# Shaping a minibinder against an FHA domain-containing protein

The surface covered by this binder consisted largely of β-strands and their connecting loops, on an FHA domain-containing protein from Buchananella hordeovulneris. The structures and binding effects here were all computed, and would need confirming by experiment.

Target sequence: MQCADGIIISQAHATILRPDREGKVSLIASGPRFEDGVAAAGLGVGFDVPGKPGAYGSLRAGESVSHPEVGTLTLLDVKVVETPPGQVGGGNLAVYCFRPTPTFDLDTDRLTWTKDQ

Starting minibinder, 85 residues: NFENVAAIRKLKIKLKSGKEITADIMAVLYKLSGRVQVFAHFEDENGKFVGDLPEMYVKKEDVTEEGLKKKIEERLKKEPKLLKI

The two are predicted to dock like this:
């Protein structure tokens, strides 16, 4: 599975990435894990706009969730990371492809941060 | 570039059947709209994934361990098919 025209993001459970310049959109990862040897995670987008619905998908590797104003998130893999005892957040990483829509106001400075994860 | 988040790991929920699951919960405050969105995934006693929440919103005052547990239990009672058990 490839992300040739998108952005590869690695994201831990209970963390949020804001890919847009206005900070109105959140990319969310939930429960990166393996189910019967297959990478799985919840991926979603949330909006900080009154009444605007987000999108969420419980995905296995190769599956996608889309939002018409944000783009498409495709789960690629899960990286196993040992979580220190007592830590809230962190742990396994969902590795996914973010393909923003052409009109999405992408914050390129945040993309530099995302690549370094 | 992280947003304000309340997180609870391994919150125990006892189902009507007598079975026990754990929930890893995240509540996200969207400061501009004031909305709070709740995310959760559920595991059985062996740590196996058994389901997660669809899109769900709560009020800020619900963002406590007891409040989130209550809201999640209400949702699971209404939609038991969310759990694969």
């Amino acid at each position: 599975m490839q992300c040739a025209d998108g952005i590869i993001i690695s994201q831990a459970h209970a963390t949020i990435l804001r890919p847009d310049r206005e900070g109105k959109v959140s990319l969310i990862a939930s429960g990166p894990r393996f189910e019967d040897g297959v990478a799985a995670a919840g991926l979603g987008v949330g909006f900080d706009v009154p009444g605007k619905p987000g999108a969420y998908g419980s995905l296995r590797a190769g599956e996608s969730v889309s939002h018409p104003e944000v783009g498409t998130l495709t789960l690629l893999d899960v990286k196993v990371v040992e979580t220190p005892p007592g830590q809230v957040g962190g742990g396994n990483l969902a590795v996914y492809c973010f393909r923003p829509t052409p009109t999405f106001d992408l914050d390129t400075d945040r993309l530099t941060w995302t690549k370094d994860q | 570039n992280f947003e304000n988040v309340a997180a609870i790991r391994k919150l125990k929920i006892k189902l009507k059947s007598g079975k026990e699951i754990t929930a890893d919960i995240m509540a996200v405050l969207y400061k501009l709209s004031g909305r709070v969105q709740v995310f959760a995934h559920f595991e059985d006693e062996n740590g196996k994934f058994v389901g997660d929440l669809p899109e769900m919103y709560v009020k800020k005052e619900d963002v406590t361990e007891e409040g989130l547990k209550k809201k999640i239990e209400e949702r699971l009672k209404k939609e038991p098919k969310l759990l694969k058990i």

A script made swaps in the binder, and each candidate was compared with the parent sequence, the best design up to that point.

## The N-terminus and the loop at positions 31 to 33

The first candidate swapped F to P at position 2 and N to D at position 4. Neither old residue had known contacts, because the starting design could not be placed reliably on the target. Predicted binding improved, and this became the parent sequence. The binder now settled into a pose, although neither new residue consistently touched the target, so any benefit may have been indirect.

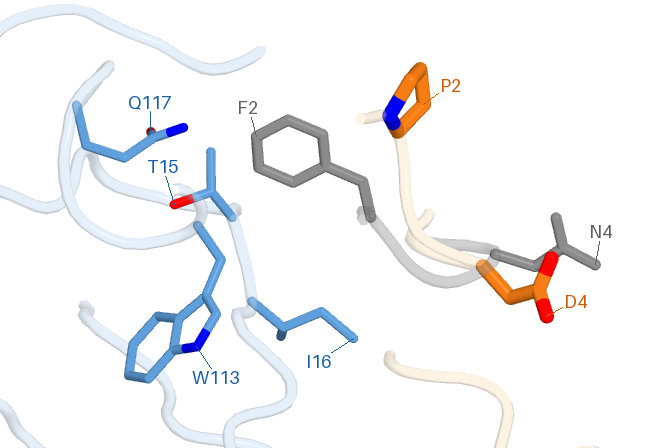
F to P at position 2 and N to D at position 4 with target T15, I16 and W113, showing old side chains in gray, new ones in orange and target residues in blue. In every panel, a dashed line is a polar contact in that particular model; a bond that most other predictions lack is treated as absent in the text.

Next came L to H at position 32 and P to G at position 54. The leucine lay against target K24 and D48, hydrogen-bonding to D48 through its backbone, while the proline grazed target Y56. Predicted affinity was on a par with the parent sequence, which was retained. The histidine preserved the D48 contacts but not the K24 packing, and binder D4 gained a salt bridge to target R18, perhaps an even trade.

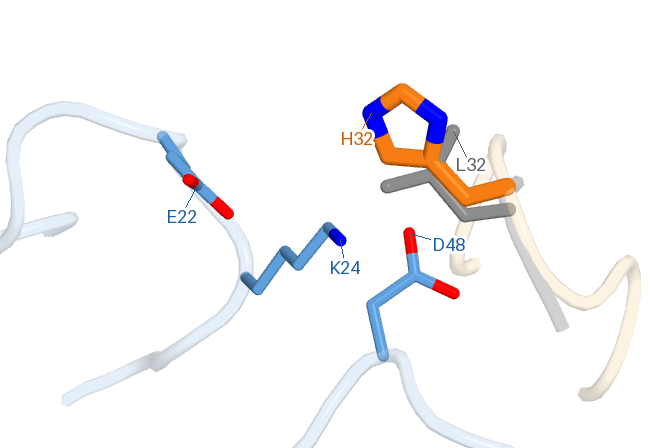
L to H at position 32, with target E22, K24 and D48.

## Contacts along the binder's sheet

K to A at position 31 was paired with D to N at position 52. The lysine's backbone bonded to target D48, and the aspartate hydrogen-bonded to target Y56 and S58 while resting on Y56. The change seemed to hurt predicted binding badly, leaving no reliable pose. Neutral asparagine may be a poorer acceptor for those hydroxyl groups, though the lost lysine could also have mattered.

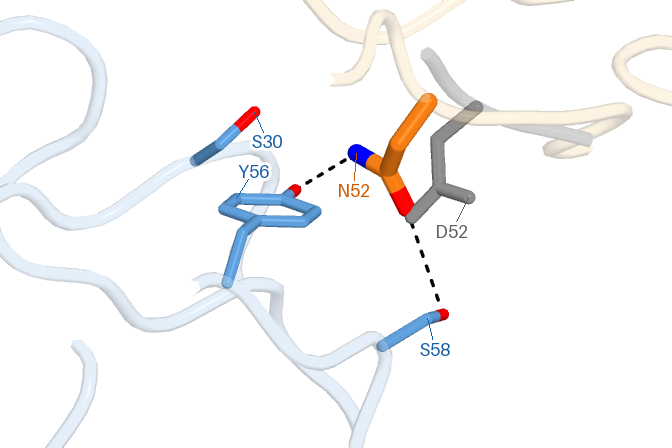
D to N at position 52, with target S30, Y56 and S58.

Another candidate combined M to N at position 26 with F to R at position 49. The methionine sat against target A14, T15 and I28, and the phenylalanine against target R33 and E35. This variant was expected to bind far less avidly than the parent sequence, and its placement became uncertain. Both swaps replaced nonpolar packing with polar groups, and the arginine may also have been repelled by target R33.

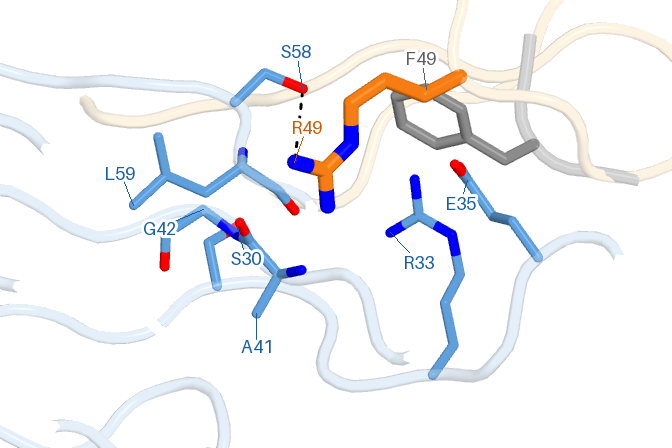
F to R at position 49, with target R33, E35 and S58.

Then came E to I at position 3 and R to G at position 35. The glutamate touched target I16 and formed a salt bridge with R18, while the arginine hydrogen-bonded to the target backbone at F47, V49 and K52. Modelled binding worsened, with no dependable pose. Glycine has no side chain to reach that backbone, and isoleucine cannot form a salt bridge, so either loss could have contributed.

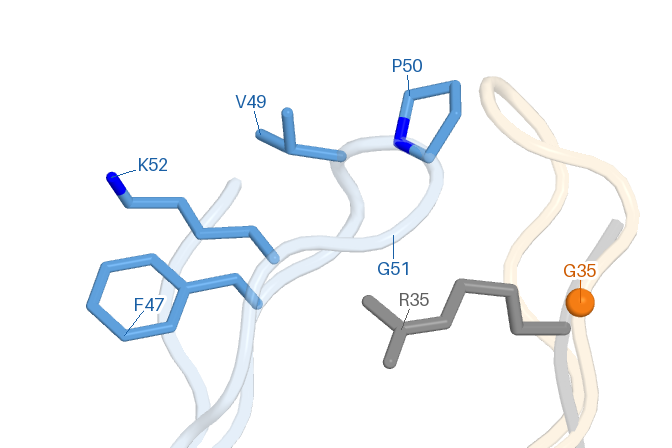
R to G at position 35, with target F47, V49 and K52.

F to Y at position 39 arrived with L to F at position 53. The original phenylalanine leaned on target I28 and Y56, and the leucine only brushed Y56. The model showed a gain in affinity, making this the parent sequence. Both new residues kept much the same contacts. Elsewhere, binder D4 paired with target R18 and binder P54 packed against Y56, while binder E55 lost its packing on target G54. Small adjustments nearby may explain the gain.

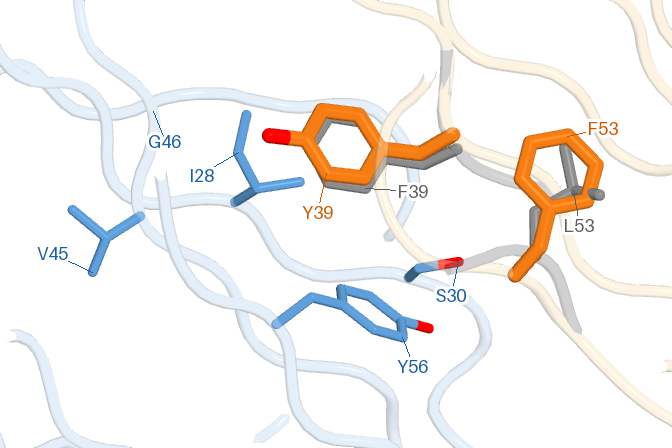
F to Y at position 39 and L to F at position 53, with target I28 and Y56.

## Around the target's D48 loop

L to H at position 32 and P to G at position 54 were tried again on this background. The leucine still contacted target K24 and D48, but the proline now packed against target Y56. The pair seemed to help predicted binding and was carried forward. The histidine added a side-chain hydrogen bond to D48, while the glycine hardly reached Y56. Binder D24 also bonded to target H13, and binder Y57 to the backbone of target G54. These bonds may explain why the same swaps fared differently here.

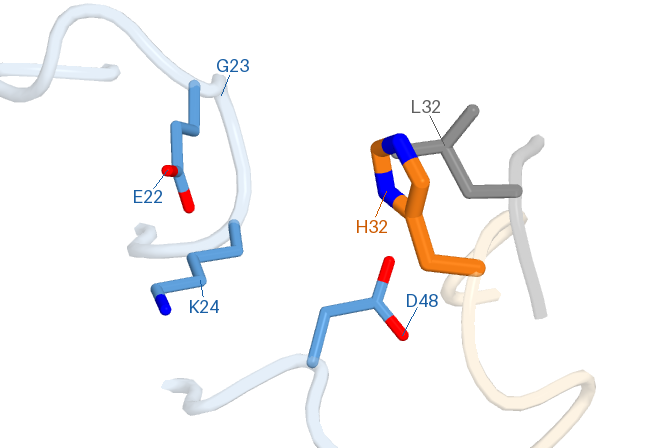
L to H at position 32, with target E22, K24 and D48.

The next swaps were R to Q at position 35 and F to N at position 53. The arginine bonded to the backbone of target F47, V49 and K52, and the phenylalanine skimmed target Y56. The candidate was predicted to bind less avidly and was dropped. Glutamine reached only the backbone of V49 and G51, and asparagine made no lasting contact. Arginine's long, charged side chain, rich in hydrogen-bond donors, probably suited this loop better.

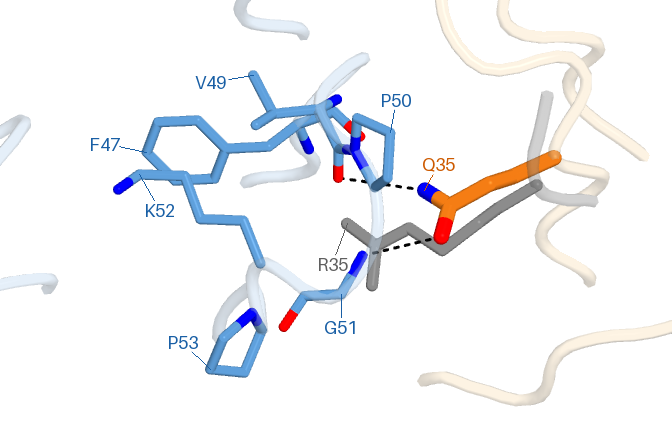
R to Q at position 35, with target F47, V49, G51 and K52.

K to R at position 31 accompanied S to E at position 33. Both old residues bonded to target D48 through their backbones, and the serine added a side-chain bond while nestling against D48 and P50. Computed binding worsened. The arginine kept its backbone bond, but the glutamate lost the serine's bonds and put negative charge beside D48. Binder R35 also let go of target F47 and V49, suggesting that repulsion disturbed the neighborhood.

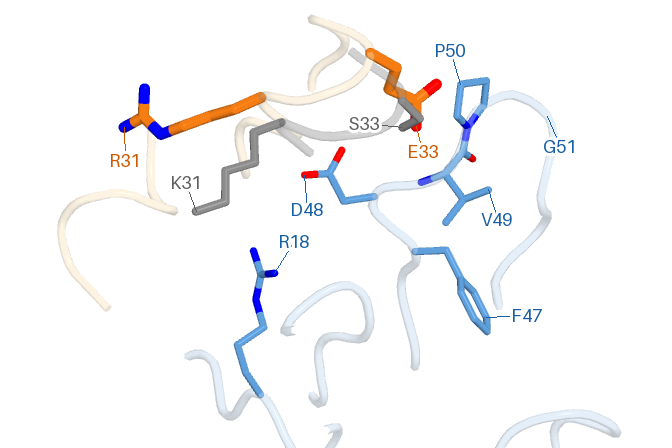
S to E at position 33 and K to R at position 31, with target D48, V49 and P50.

## Nonpolar and polar contacts across the interface

One candidate made F to D at position 49 and E to D at position 55. The phenylalanine covered target R33 and E35, and the glutamate bonded to the backbone of target G54. The prediction was a loss in affinity relative to the parent sequence. Binder D49 formed a salt bridge with R33 but sat near the like-charged E35, and the shorter D55 lost the backbone bond. The new charge pairing apparently could not cover those costs.

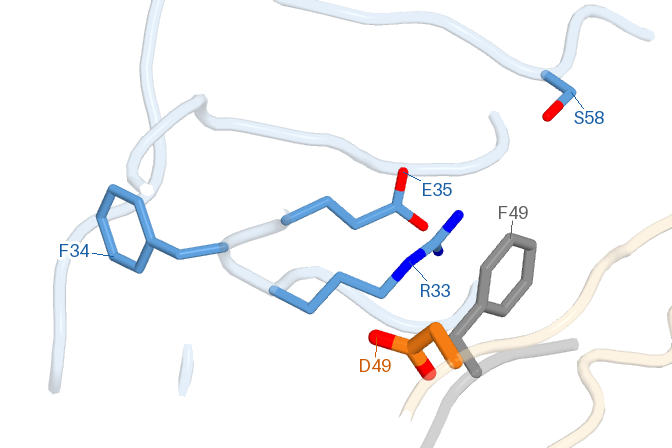
F to D at position 49, with target R33 and E35.

M to W at position 26 was combined with Y to F at position 39. The methionine touched target A14, I16 and I28, and the tyrosine touched I28 and Y56. The change seemed to do little to predicted binding, so the parent sequence stayed. Tryptophan preserved the packing and added a hydrogen bond to target S30, while phenylalanine matched the tyrosine's contacts. Bonds lost from binder D24 and Y57 may have offset the addition.

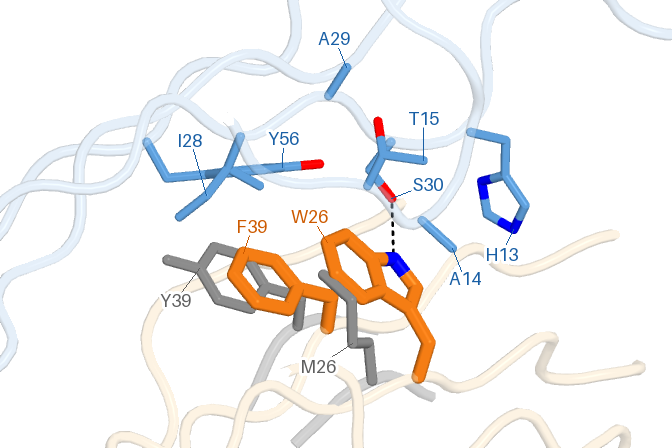
M to W at position 26 and Y to F at position 39, with target A14, I28, S30 and Y56.

S to V at position 33 came with F to L at position 49. The serine hydrogen-bonded to target D48, and the phenylalanine spanned target R33 and E35. This variant was expected to bind much less avidly. Valine kept the backbone bond but had no hydroxyl for D48, and leucine reached only R33. Binder R35 again lost its bonds to target F47 and V49, so the damage probably extended beyond the swapped sites.

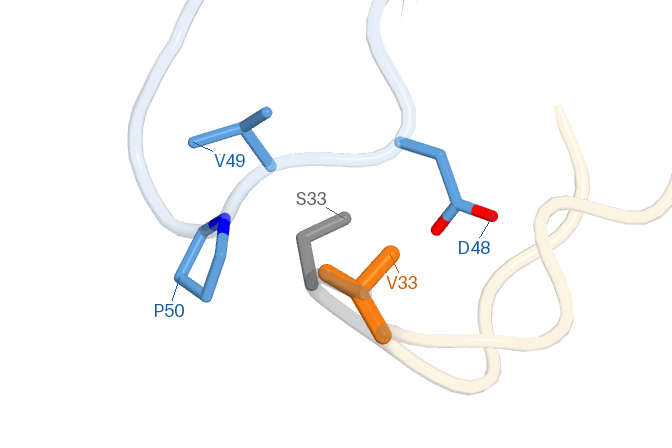
S to V at position 33, with target D48, V49 and P50.

Next were D to S at position 4 and D to N at position 52. The former aspartate paired with target R18, and the latter bonded to target Y56 and S58. Predicted binding worsened sharply, and no trustworthy pose remained. Both candidates with asparagine at position 52 had now behaved this way, which suggested that the charge mattered, although neither tested it alone.

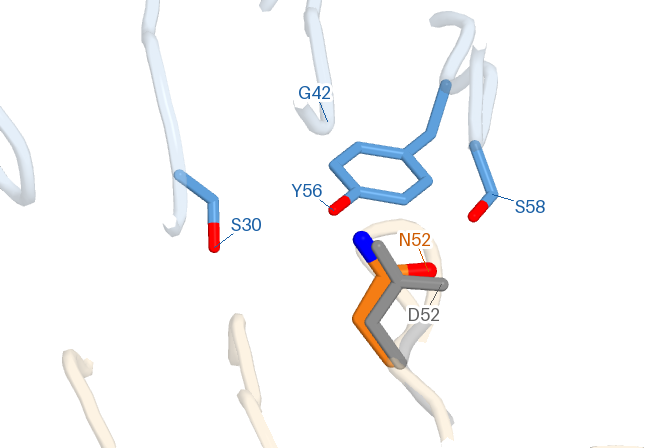
D to N at position 52, with the variant laid onto the earlier design's pose beside target S30, Y56 and S58.

## Facing the target's I28 and Y56

N to Q at position 1 was paired with Y to S at position 39. The asparagine lightly touched target I16 and R18, while the tyrosine lay against I28 and Y56. Modelled affinity stayed about level, and the parent sequence was kept. Glutamine had no stable contact and serine scarcely reached I28, so a ring at position 39 appeared dispensable here. A new hydrogen bond from binder Y30 to target S26 may have compensated.

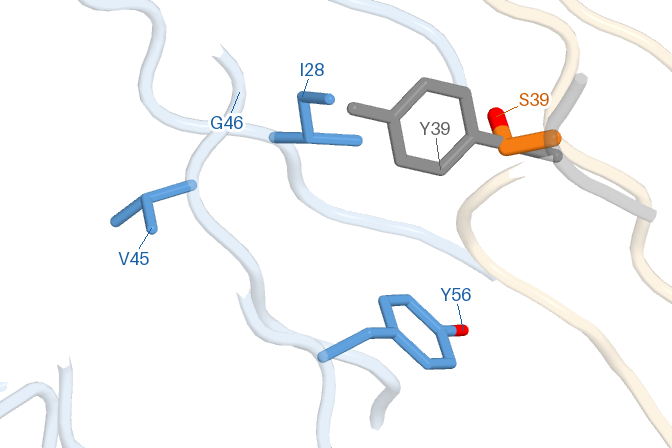
Y to S at position 39, with target I28 and Y56.

Another candidate swapped Y to F at position 39 and G to P at position 54. The tyrosine rested on target I28 and Y56, and the glycine just grazed Y56. The change seemed to hurt predicted binding severely. Yet both new residues made essentially the same contacts, and both had been present in earlier parent sequences. The contacts did not explain this result.

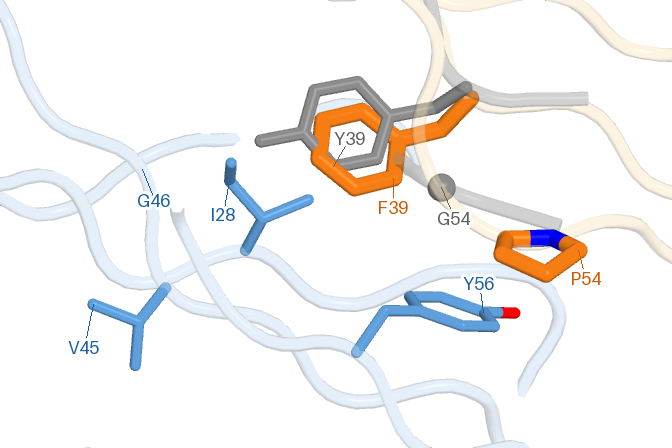
Y to F at position 39 and G to P at position 54, with target I28 and Y56.

## The margins of the interface

E to F at position 3 came with H to N at position 41. By now the glutamate had no persistent target contact, and the histidine lay against target G31. The candidate was predicted to bind more avidly and became the parent sequence. The pose shifted, with the phenylalanine settling among target Q11, T15, L17, W113 and T114, and the asparagine bonding to S30. Binder P2 joined the packing on L17 and W113, and binder D4 made a backbone-to-backbone bond with target I16. Burying more nonpolar surface plausibly helped, though the swaps were not separated.

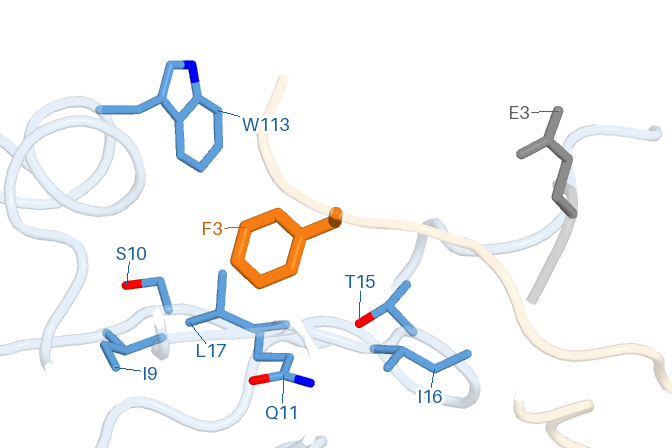
E to F at position 3, with the old binder laid onto the new pose beside target Q11, T15, L17 and W113.

Y to W at position 57 was tried with K to P at position 60. The tyrosine hydrogen-bonded to the backbone of target F47, while the lysine had no regular partner. Computed binding worsened, and the swaps were dropped. Tryptophan only brushed target F47, K52 and G54, and proline found no steady contact. Binder P2 also lost its packing, so both the missing hydroxyl and a wider adjustment may have contributed.

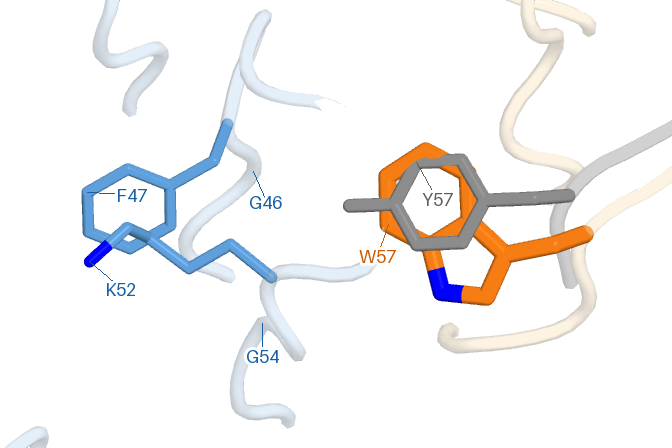
Y to W at position 57, with target F47, K52 and G54.

## What this surface wants

The best design was the candidate that introduced F3 and N41, also carrying P2, D4, H32, Y39, F53 and G54 from earlier parent sequences. Its interface was modelled with confidence, and its predicted binding was far better than the start's.

Final sequence: NPFDVAAIRKLKIKLKSGKEITADIMAVLYKHSGRVQVYANFEDENGKFVGDFGEMYVKKEDVTEEGLKKKIEERLKKEPKLLKI

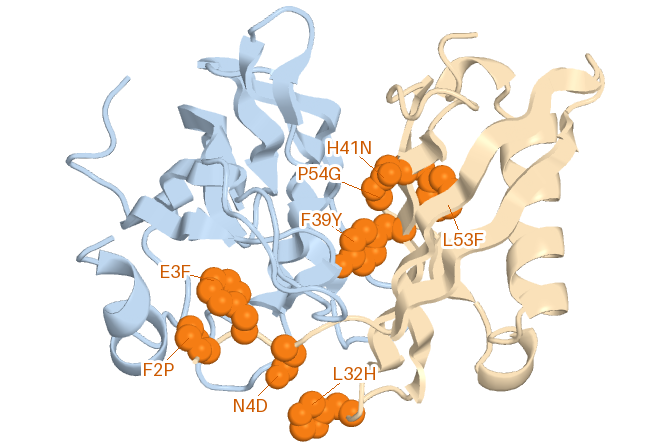
The whole final complex, with the target pale blue, the binder pale orange and side chains that differ from the start as orange spheres.

The swaps came in pairs, so individual preferences remained inferences. At the binder's N-terminus, the predictions favored proline at position 2 and an aromatic ring at 3 against target L17 and W113, followed by an acid at 4 for target R18. Around the target's D48 loop, they favored backbone bonds from binder positions 31 to 33, a small hydroxyl side chain at 33, and arginine at 35 and tyrosine at 57 to reach the target backbone.

Elsewhere, they favored a sizeable nonpolar residue at binder position 26 near target A14, asparagine at 41 for target S30, phenylalanine at 49 across target R33 and E35, and aspartate at 52 for target Y56 and S58. Position 39 was more forgiving, though its effects depended on the accompanying swaps. The predictions argued against placing an acid beside target D48, shortening binder R35, neutralizing binder D52 or giving up the ring at position 49.